The target was a protein from Sphingomonas oleivorans annotated as photosystem reaction center subunit H, possibly just one domain of it. Its site combined helix, strand and loop, with charged residues around a hydrophobic patch.

Target sequence: MPTDAPSAPPPSAPSHATKPTSRLVASDRVEGAAVYARDGHKLGTVRSFIIDRISGQIVFVVMSVGGFLGLGQKYHPLPWDMLAYDEFKDGYVINFDLDMLHGSPSYRPDDAPEFDEAYGQRIATYYMPSRKADY

Starting antibody Fv: VH: EVQLVESGGGLVQPGKSLKLSCEASGFSFSLYSMHWVRQAPGRGLESVAYISSQGNEKKYADAVKGRFTVSRDNAKNLLFLQMNILKSEDTAMYYCARFFLETYYWGQGTMVTVSS VL: DIQMTQSPSSLPASLGDRVTINCQASQDIYGELNWYQQKPGKAPKLLIYYTDSLQDGVPSRFSGSGSGRDSSFTISSLESEDIGSYYCQQDKGKFVTFGPGTKLEIK

In silico complex, binder last:
Amino acid sequence: MPTDAPSAPPPSAPSHATKPTSRLVASDRVEGAAVYARDGHKLGTVRSFIIDRISGQIVFVVMSVGGFLGLGQKYHPLPWDMLAYDEFKDGYVINFDLDMLHGSPSYRPDDAPEFDEAYGQRIATYYMPSRKADY
Amino acid sequence: EVQLVESGGGLVQPGKSLKLSCEASGFSFSLYSMHWVRQAPGRGLESVAYISSQGNEKKYADAVKGRFTVSRDNAKNLLFLQMNILKSEDTAMYYCARFFLETYYWGQGTMVTVSS
Amino acid sequence: DIQMTQSPSSLPASLGDRVTINCQASQDIYGELNWYQQKPGKAPKLLIYYTDSLQDGVPSRFSGSGSGRDSSFTISSLESEDIGSYYCQQDKGKFVTFGPGTKLEIK
Repeated sequence: MPTDAPSAPPPSAPSHATKPTSRLVASDRVEGAAVYARDGHKLGTVRSFIIDRISGQIVFVVMSVGGFLGLGQKYHPLPWDMLAYDEFKDGYVINFDLDMLHGSPSYRPDDAPEFDEAYGQRIATYYMPSRKADY
Repeated sequence: EVQLVESGGGLVQPGKSLKLSCEASGFSFSLYSMHWVRQAPGRGLESVAYISSQGNEKKYADAVKGRFTVSRDNAKNLLFLQMNILKSEDTAMYYCARFFLETYYWGQGTMVTVSS
Repeated sequence: DIQMTQSPSSLPASLGDRVTINCQASQDIYGELNWYQQKPGKAPKLLIYYTDSLQDGVPSRFSGSGSGRDSSFTISSLESEDIGSYYCQQDKGKFVTFGPGTKLEIK
């Protein structure tokens, strides 16, 4: 199998909505997908996306962690480009040091924040040390 | 199955040094931060040290700063606690622990007794 | 470091009693609060994580609640097997800290 990582953002894809490409995926294939540590341990599942309405880009993926009978779940918004698709697991692998999840911005389902620009910036700033510097 | 096994405890005199080891198995040790937690006889739990997965970030309880050093060997799945200038108040059961998300694993502990 | 306080330090109680243990952090911990039970000579056992979520295999008579800096742990009807020490733990920070503990005894 190819060793492609799904690190490239979708918005640079051509405007060929009627033709499939290897860089495109339907949202219902991503929602509910398992999220793994690099050792194969399941951490959680993809709950939803946070999409910039103006650009159409996925900015964050909300990972659901924990819970029992719908209780105790905790939501972690993660930058989309920090998950890598693994075709053998049919799921996503965390593409950053797991230590970053400890203390990251997170919330319970019943105490969800407004996903405004300030909250988005807080998440982006938290994960910035795990990213390449931009000029 | 996750297992954490501490060793290296014993009786030492004040001012001396001791090095504890913890052997990890059942998980990819190099992916996880690790902790040392101690408990003096009849007393509560006290975090001693934290070390990040790659060993590049370390944190210590105030009572042990400058005397204890946490380290790890990811190739051998070993966590260490170097304890220098030991004091009687360092007498405790020392636990190796992995705390990550919903999973909280503890070793059985190794006893350190500091007395003259 | 986030400092943890816990009360009471000792709790004598009778079988069947409802018991409550309180824990307070020095700052908001955003629900990152766990409860452990420890029997003499044993490693601590996790009962409740993330304020109010029961660990698998933990009886439903155990519960937790809290918000901000304050959390509480409750046993709805005390059983003899519940005797031991109880600790709250914050894991909001990378360096975790524990409450001083509550020794639960049959009076």

Numbering runs sequentially along each chain. Antibody residues are marked VH or VL; all others are the target's. Every structure and binding effect here came from computation, not experiment.

Initially, VH CDR-H3 lay against Leu43, Val65, Leu98 and Leu101, while CDR-H1 and CDR-H2 reached Asp39 and Asp99. VL met Lys74, Arg108 and His102. Each trial was compared with the incumbent, the best design up to then.

## Trial 1

VH L31W with VL S53Q was expected to hurt badly. VH Leu31 in CDR-H1 had rested against Arg38 and Asp39, while VL Ser53 in CDR-L2 only grazed Leu71 and Gly72. The variant could not be placed reliably. Both replacements were bulkier, so crowding was plausible.

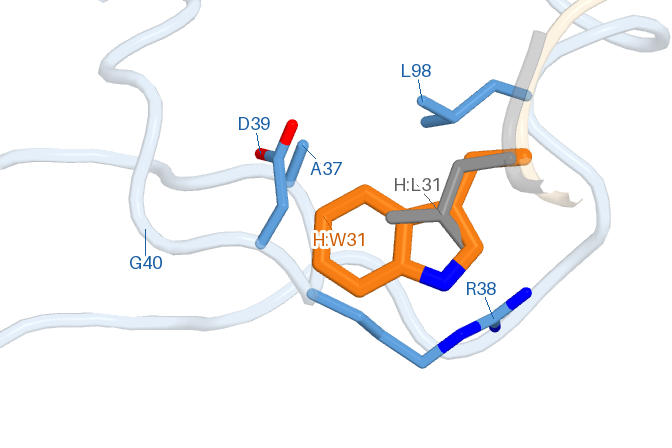
VH L31W overlaid on the earlier pose near Arg38 and Asp39, with the old side chain gray, the new one orange and target residues blue. The close-ups each come from a single predicted structure, whose polar contacts are dashed; the text goes by what most predictions agree on, which may be fewer bonds.

## Trial 2

Pairing VH Y50R with VL Y50I was predicted to hurt. VH Tyr50 in CDR-H2 had only brushed Asp99, but VL Tyr50 in CDR-L2 lay against Lys74 and Arg108. No dependable complex emerged. An aromatic ring offers long basic side chains a broad face, which isoleucine may have failed to replace.

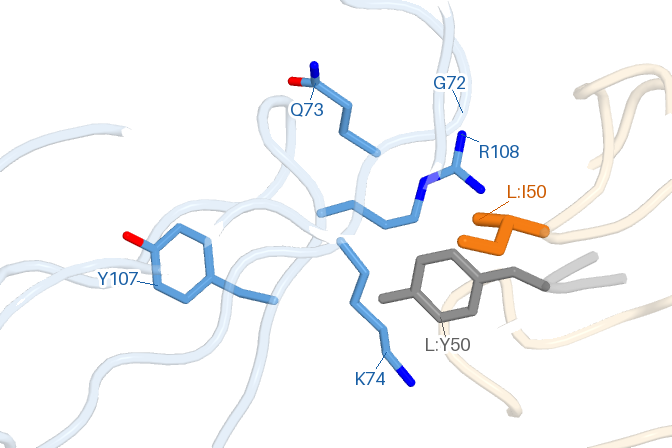
VL Y50I beside Lys74 and Arg108.

## Trial 3

A large loss was expected from VH L101Q plus VL Y49T. VH Leu101 in CDR-H3 had nestled against Leu43 and Val65, and framework VL Tyr49 skimmed Gly67. The new pose was uncertain, but a polar amide seemed a poor match for that greasy patch.

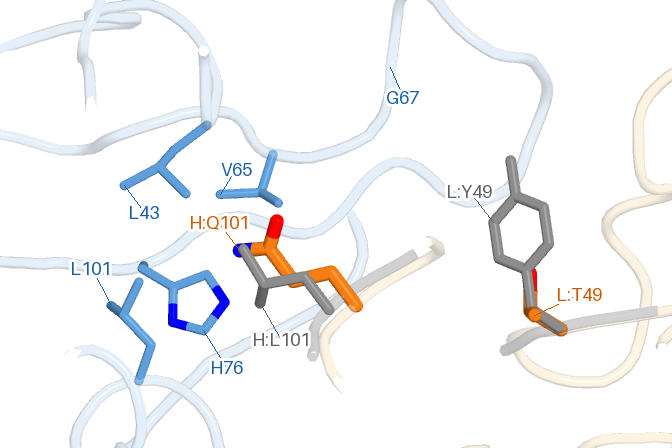
VH L101Q and VL Y49T near Leu43, Val65 and Gly67.

## Trial 4

VH Y32R and VL Y50T together were expected to hurt severely. VH Tyr32 in CDR-H1 had hydrogen-bonded to Asp39 while leaning on Leu98, a double role suited to tyrosine. The ring beside Lys74 and Arg108 also went, and with no trustworthy pose, either loss could have mattered.

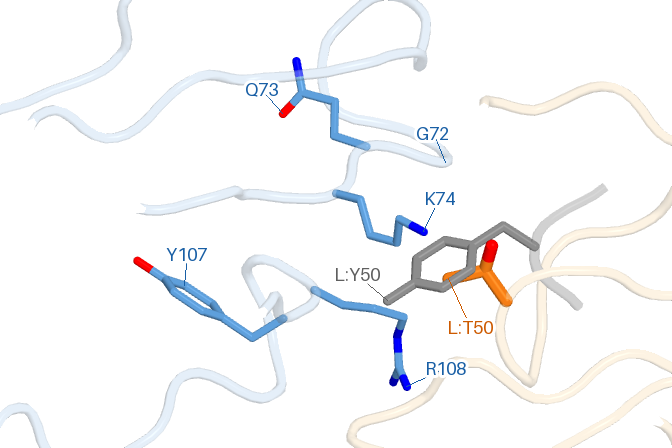
VL Y50T next to Lys74 and Arg108.

## Trial 5

Combining VH L31K with VL E32M was predicted to hurt considerably. VL Glu32 in CDR-L1 had formed a salt bridge with Lys74, which neutral methionine could not do. VH Lys31 brought positive charge to a position beside Arg38. The model settled on no clear arrangement, leaving both explanations tentative.

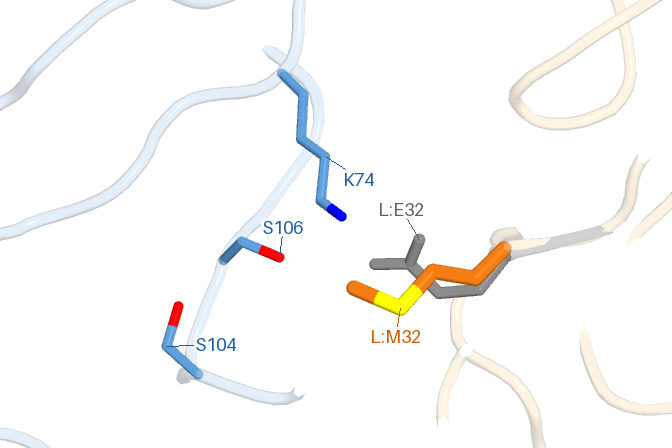
VL E32M superimposed on the earlier pose near Lys74 and Ser106.

## Trial 6

For VH S33P with VL Y50M, the prediction was much weaker binding. VH Ser33 in CDR-H1 had made a backbone hydrogen bond with Asp99, and proline has no backbone NH to donate. VL Tyr50 again lost its ring. No convincing pose showed which mattered more.

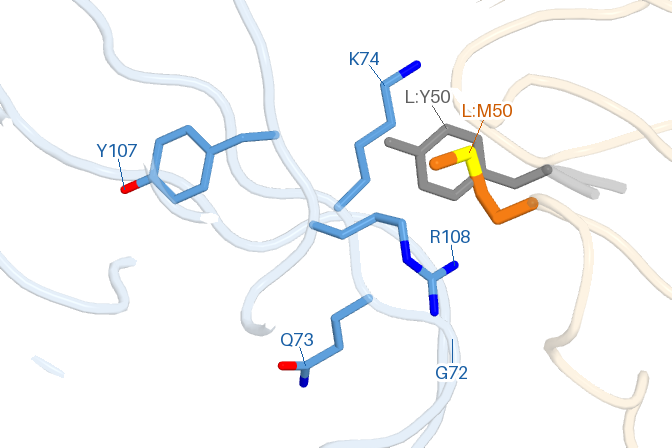
VL Y50M alongside Lys74 and Arg108.

## Trial 7

VH S33L plus VH T103D was expected to help greatly. VH Leu33 exchanged the backbone bond to Asp99 for packing against His102, which VH Phe100 now also reached. VH Asp103 in CDR-H3 brushed His41, where threonine had made no lasting contact. VL Asp91 and VL Gly93 lost their backbone bonds to His102. Better nonpolar cover of that histidine may have outweighed those losses, though neither edit was tested alone. Both entered the incumbent.

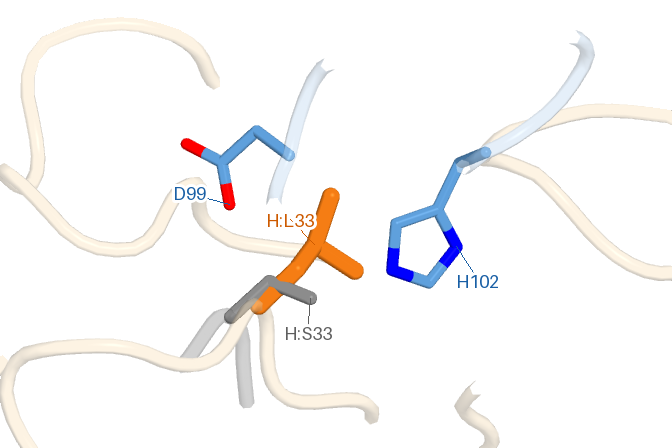
VH S33L with Asp99 and His102.

## Trial 8

VH S28F and VH L33I were predicted to hurt sharply. Little VH Ser28 in CDR-H1 had sat against Asp39, and VH Leu33 against His102. The variant lacked a credible pose. A phenyl ring might have crowded the aspartate, or isoleucine's branching near the backbone might have spoiled the fit.

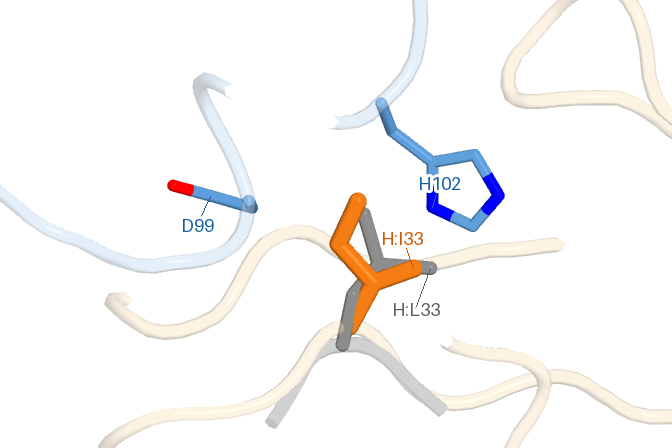
VH L33I near Asp99 and His102.

## Trial 9

The CDR-H2 pair VH S52W and VH S53T was expected to hurt a great deal. VH Ser53 had hydrogen-bonded to Asp99 through backbone and side chain, with VH Ser52 at the fringe. Threonine kept a hydroxyl, yet no firm pose was found, suggesting little room for added bulk.

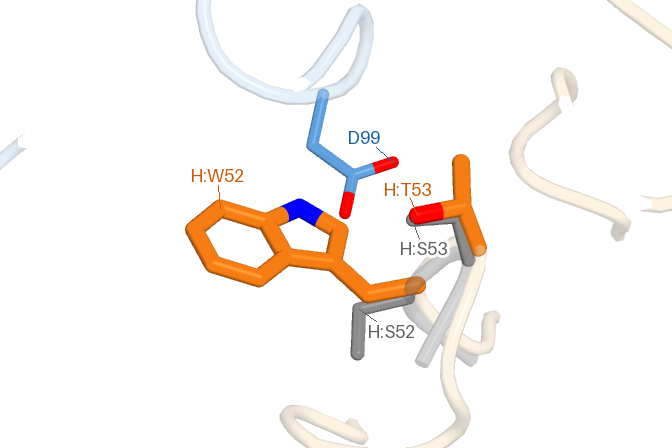
VH S53T and VH S52W laid onto the earlier pose around Asp99.

## Trial 10

In CDR-H3, VH F99L with VH D103N was predicted to hurt heavily. The two positions still only grazed His102 and His41, respectively, so their own contacts did not explain it. Nearby, VH Leu101 left Leu43 and VH Glu102 lost its hydrogen bond to the Gly66 backbone, hinting at a shifted loop.

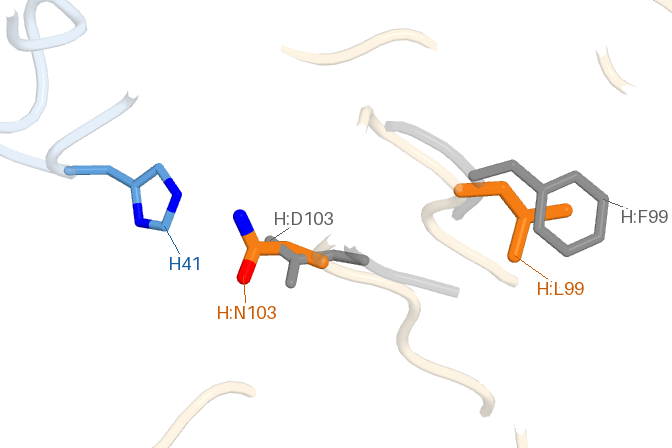
VH D103N and VH F99L, shown with His41.

## Trial 11

VH L33Q alongside VH E102Q was expected to hurt. VH Gln33 stayed against His102 and added a hydrogen bond, and the VL backbone bonds to His102 returned. However, VH Gln102 retained only glancing contact with Val65, Gly66 and Lys74, and VH Phe100 left Leu43 and His102, although VH Leu101 gained the target's Leu101. The added hydrogen bonds apparently did not repay the lost contacts.

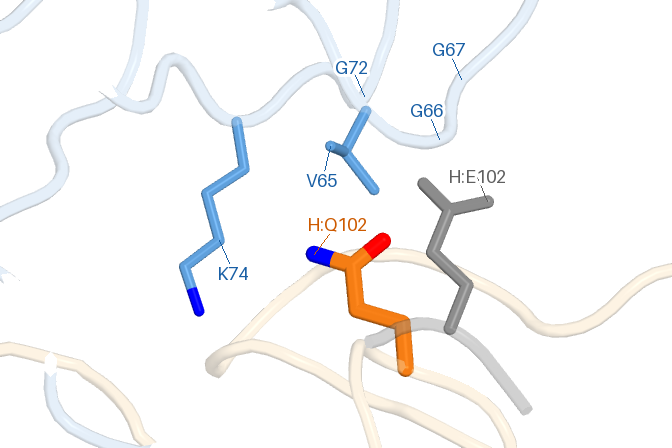
VH E102Q near Val65, Gly66 and Lys74.

## Trial 12

Weaker binding was predicted for VH S28N with VH L31Y. VH Tyr31 kept leucine's contacts with Arg38 and Asp39, but VH Asn28 loosened from Asp39. VL Glu32 gained a hydrogen bond to Ser106, while CDR-H3 lost the same Leu43 and Gly66 contacts as in trial 10. The larger residues may have nudged the whole Fv.

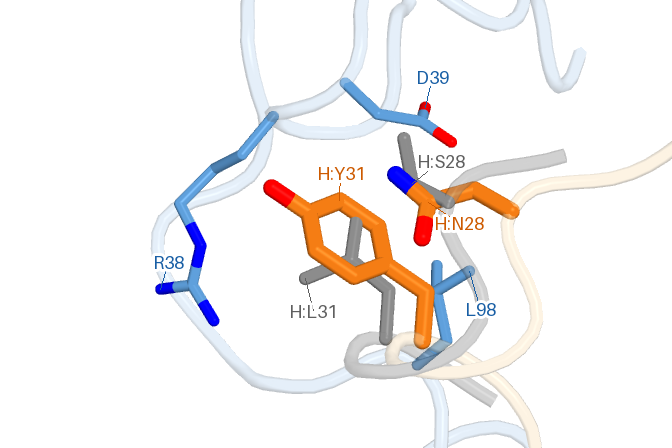
VH L31Y and VH S28N by Arg38 and Asp39.

## Trial 13

VL Y50L plus VL T51D was expected to hurt. VL Asp51 turned a faint contact with Arg108 into a salt bridge. VL Leu50 still met Lys74 but lost tyrosine's packing and backbone hydrogen bond with Arg108, a loss the new charge pair seemingly could not cover.

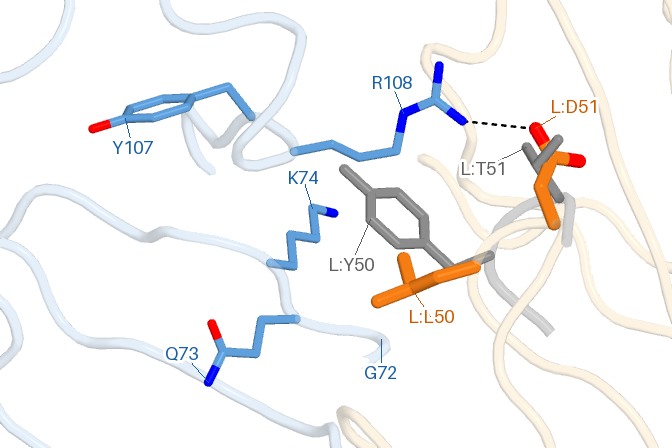
VL Y50L and VL T51D facing Lys74 and Arg108.

## Trial 14

VH S53L with VH E102T was predicted to hurt substantially. Leucine removed the hydroxyl that bonded to Asp99, and threonine shortened a side chain that had reached Val65 and Gly66. The binding mode was unresolved, but a hydrophobe beside that carboxylate was a likely liability.

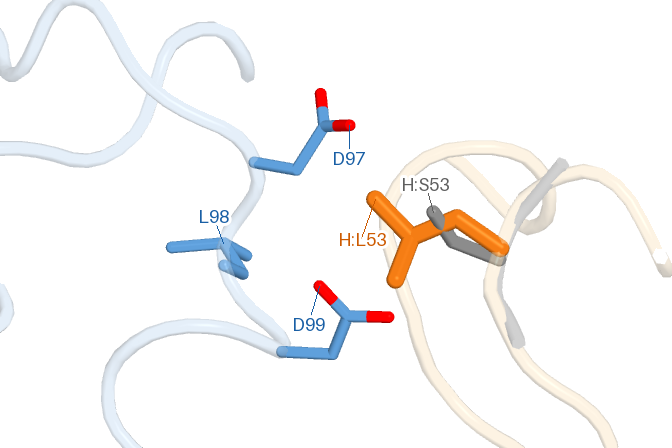
VH S53L beside Asp97, Leu98 and Asp99.

## Trial 15

VH F100L and VH E102I were expected to help. VH Leu100 kept Leu98 and His102 but gave up Leu43 and Leu101. VH Ile102 lay against Gly66 without glutamate's hydrogen bond, showing that bond was dispensable here. VH Tyr32 and VH Leu33 gained packing against Asp39 and Asp99, respectively, so a slimmer CDR-H3 perhaps let CDR-H1 settle closer. Both edits were kept.

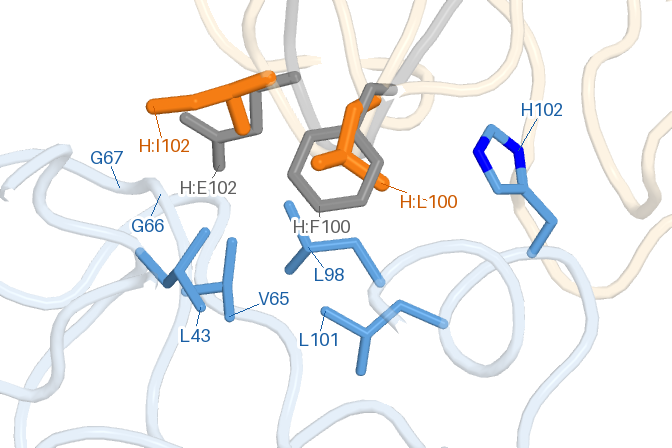
VH F100L and VH E102I among Val65, Gly66, Leu98 and His102.

## Trial 16

The CDR-L1 edits VL G31D and VL E32D were also expected to help. Where glycine had made no sustained contact, VL Asp31 lay against Arg108 and formed a salt bridge. The shorter VL Asp32 lost packing with Lys74 but kept its salt bridge. The added charge pair was the likeliest benefit, and both edits were carried forward.

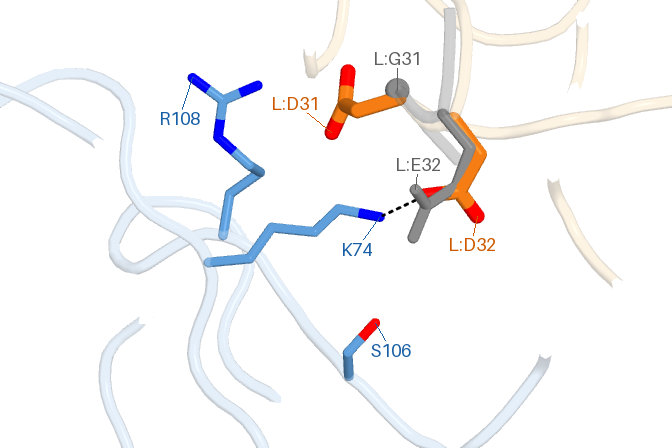
VL E32D and VL G31D with Lys74 and Arg108.

## The resulting design

The best design carried VH S33L, F100L, E102I and T103D with VL G31D and E32D. It was predicted to bind far better than the start, with a confidently modelled interface.

Final sequence: VH: EVQLVESGGGLVQPGKSLKLSCEASGFSFSLYLMHWVRQAPGRGLESVAYISSQGNEKKYADAVKGRFTVSRDNAKNLLFLQMNILKSEDTAMYYCARFLLIDYYWGQGTMVTVSS VL: DIQMTQSPSSLPASLGDRVTINCQASQDIYDDLNWYQQKPGKAPKLLIYYTDSLQDGVPSRFSGSGSGRDSSFTISSLESEDIGSYYCQQDKGKFVTFGPGTKLEIK

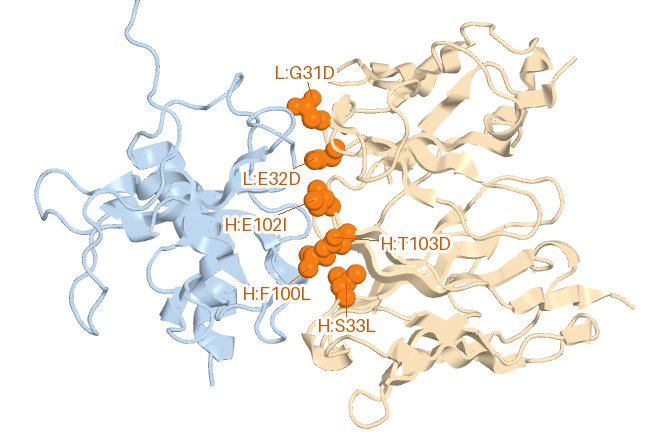
The final complex, with the target pale blue, the binder pale orange and changed side chains as orange spheres.

## What the predictions favor

Since edits came in pairs, single-position preferences remained inferences. At the center, the predictions favored aliphatic side chains: VH Leu33 and VH Leu100 against His102, VH Leu101 against Leu43, Val65 and Leu101, and VH Ile102 over Val65 and Gly66.

Around that core, they favored small hydroxyl residues at VH 28 and VH 53 for Asp39 and Asp99, VH Leu31 by Arg38, VH Tyr32 bridging Asp39 and Leu98, and VH Asp103 bonding to His41. The basic edge suited acids, with VL Asp32 for Lys74 and VL Asp31 and VL Asp52 for Arg108, alongside VL Tyr50.

The changes to avoid were replacing VL Tyr50, enlarging VH 28, 31, 52 or 53, neutralizing VL 32, and gaining polar bonds at the expense of core packing.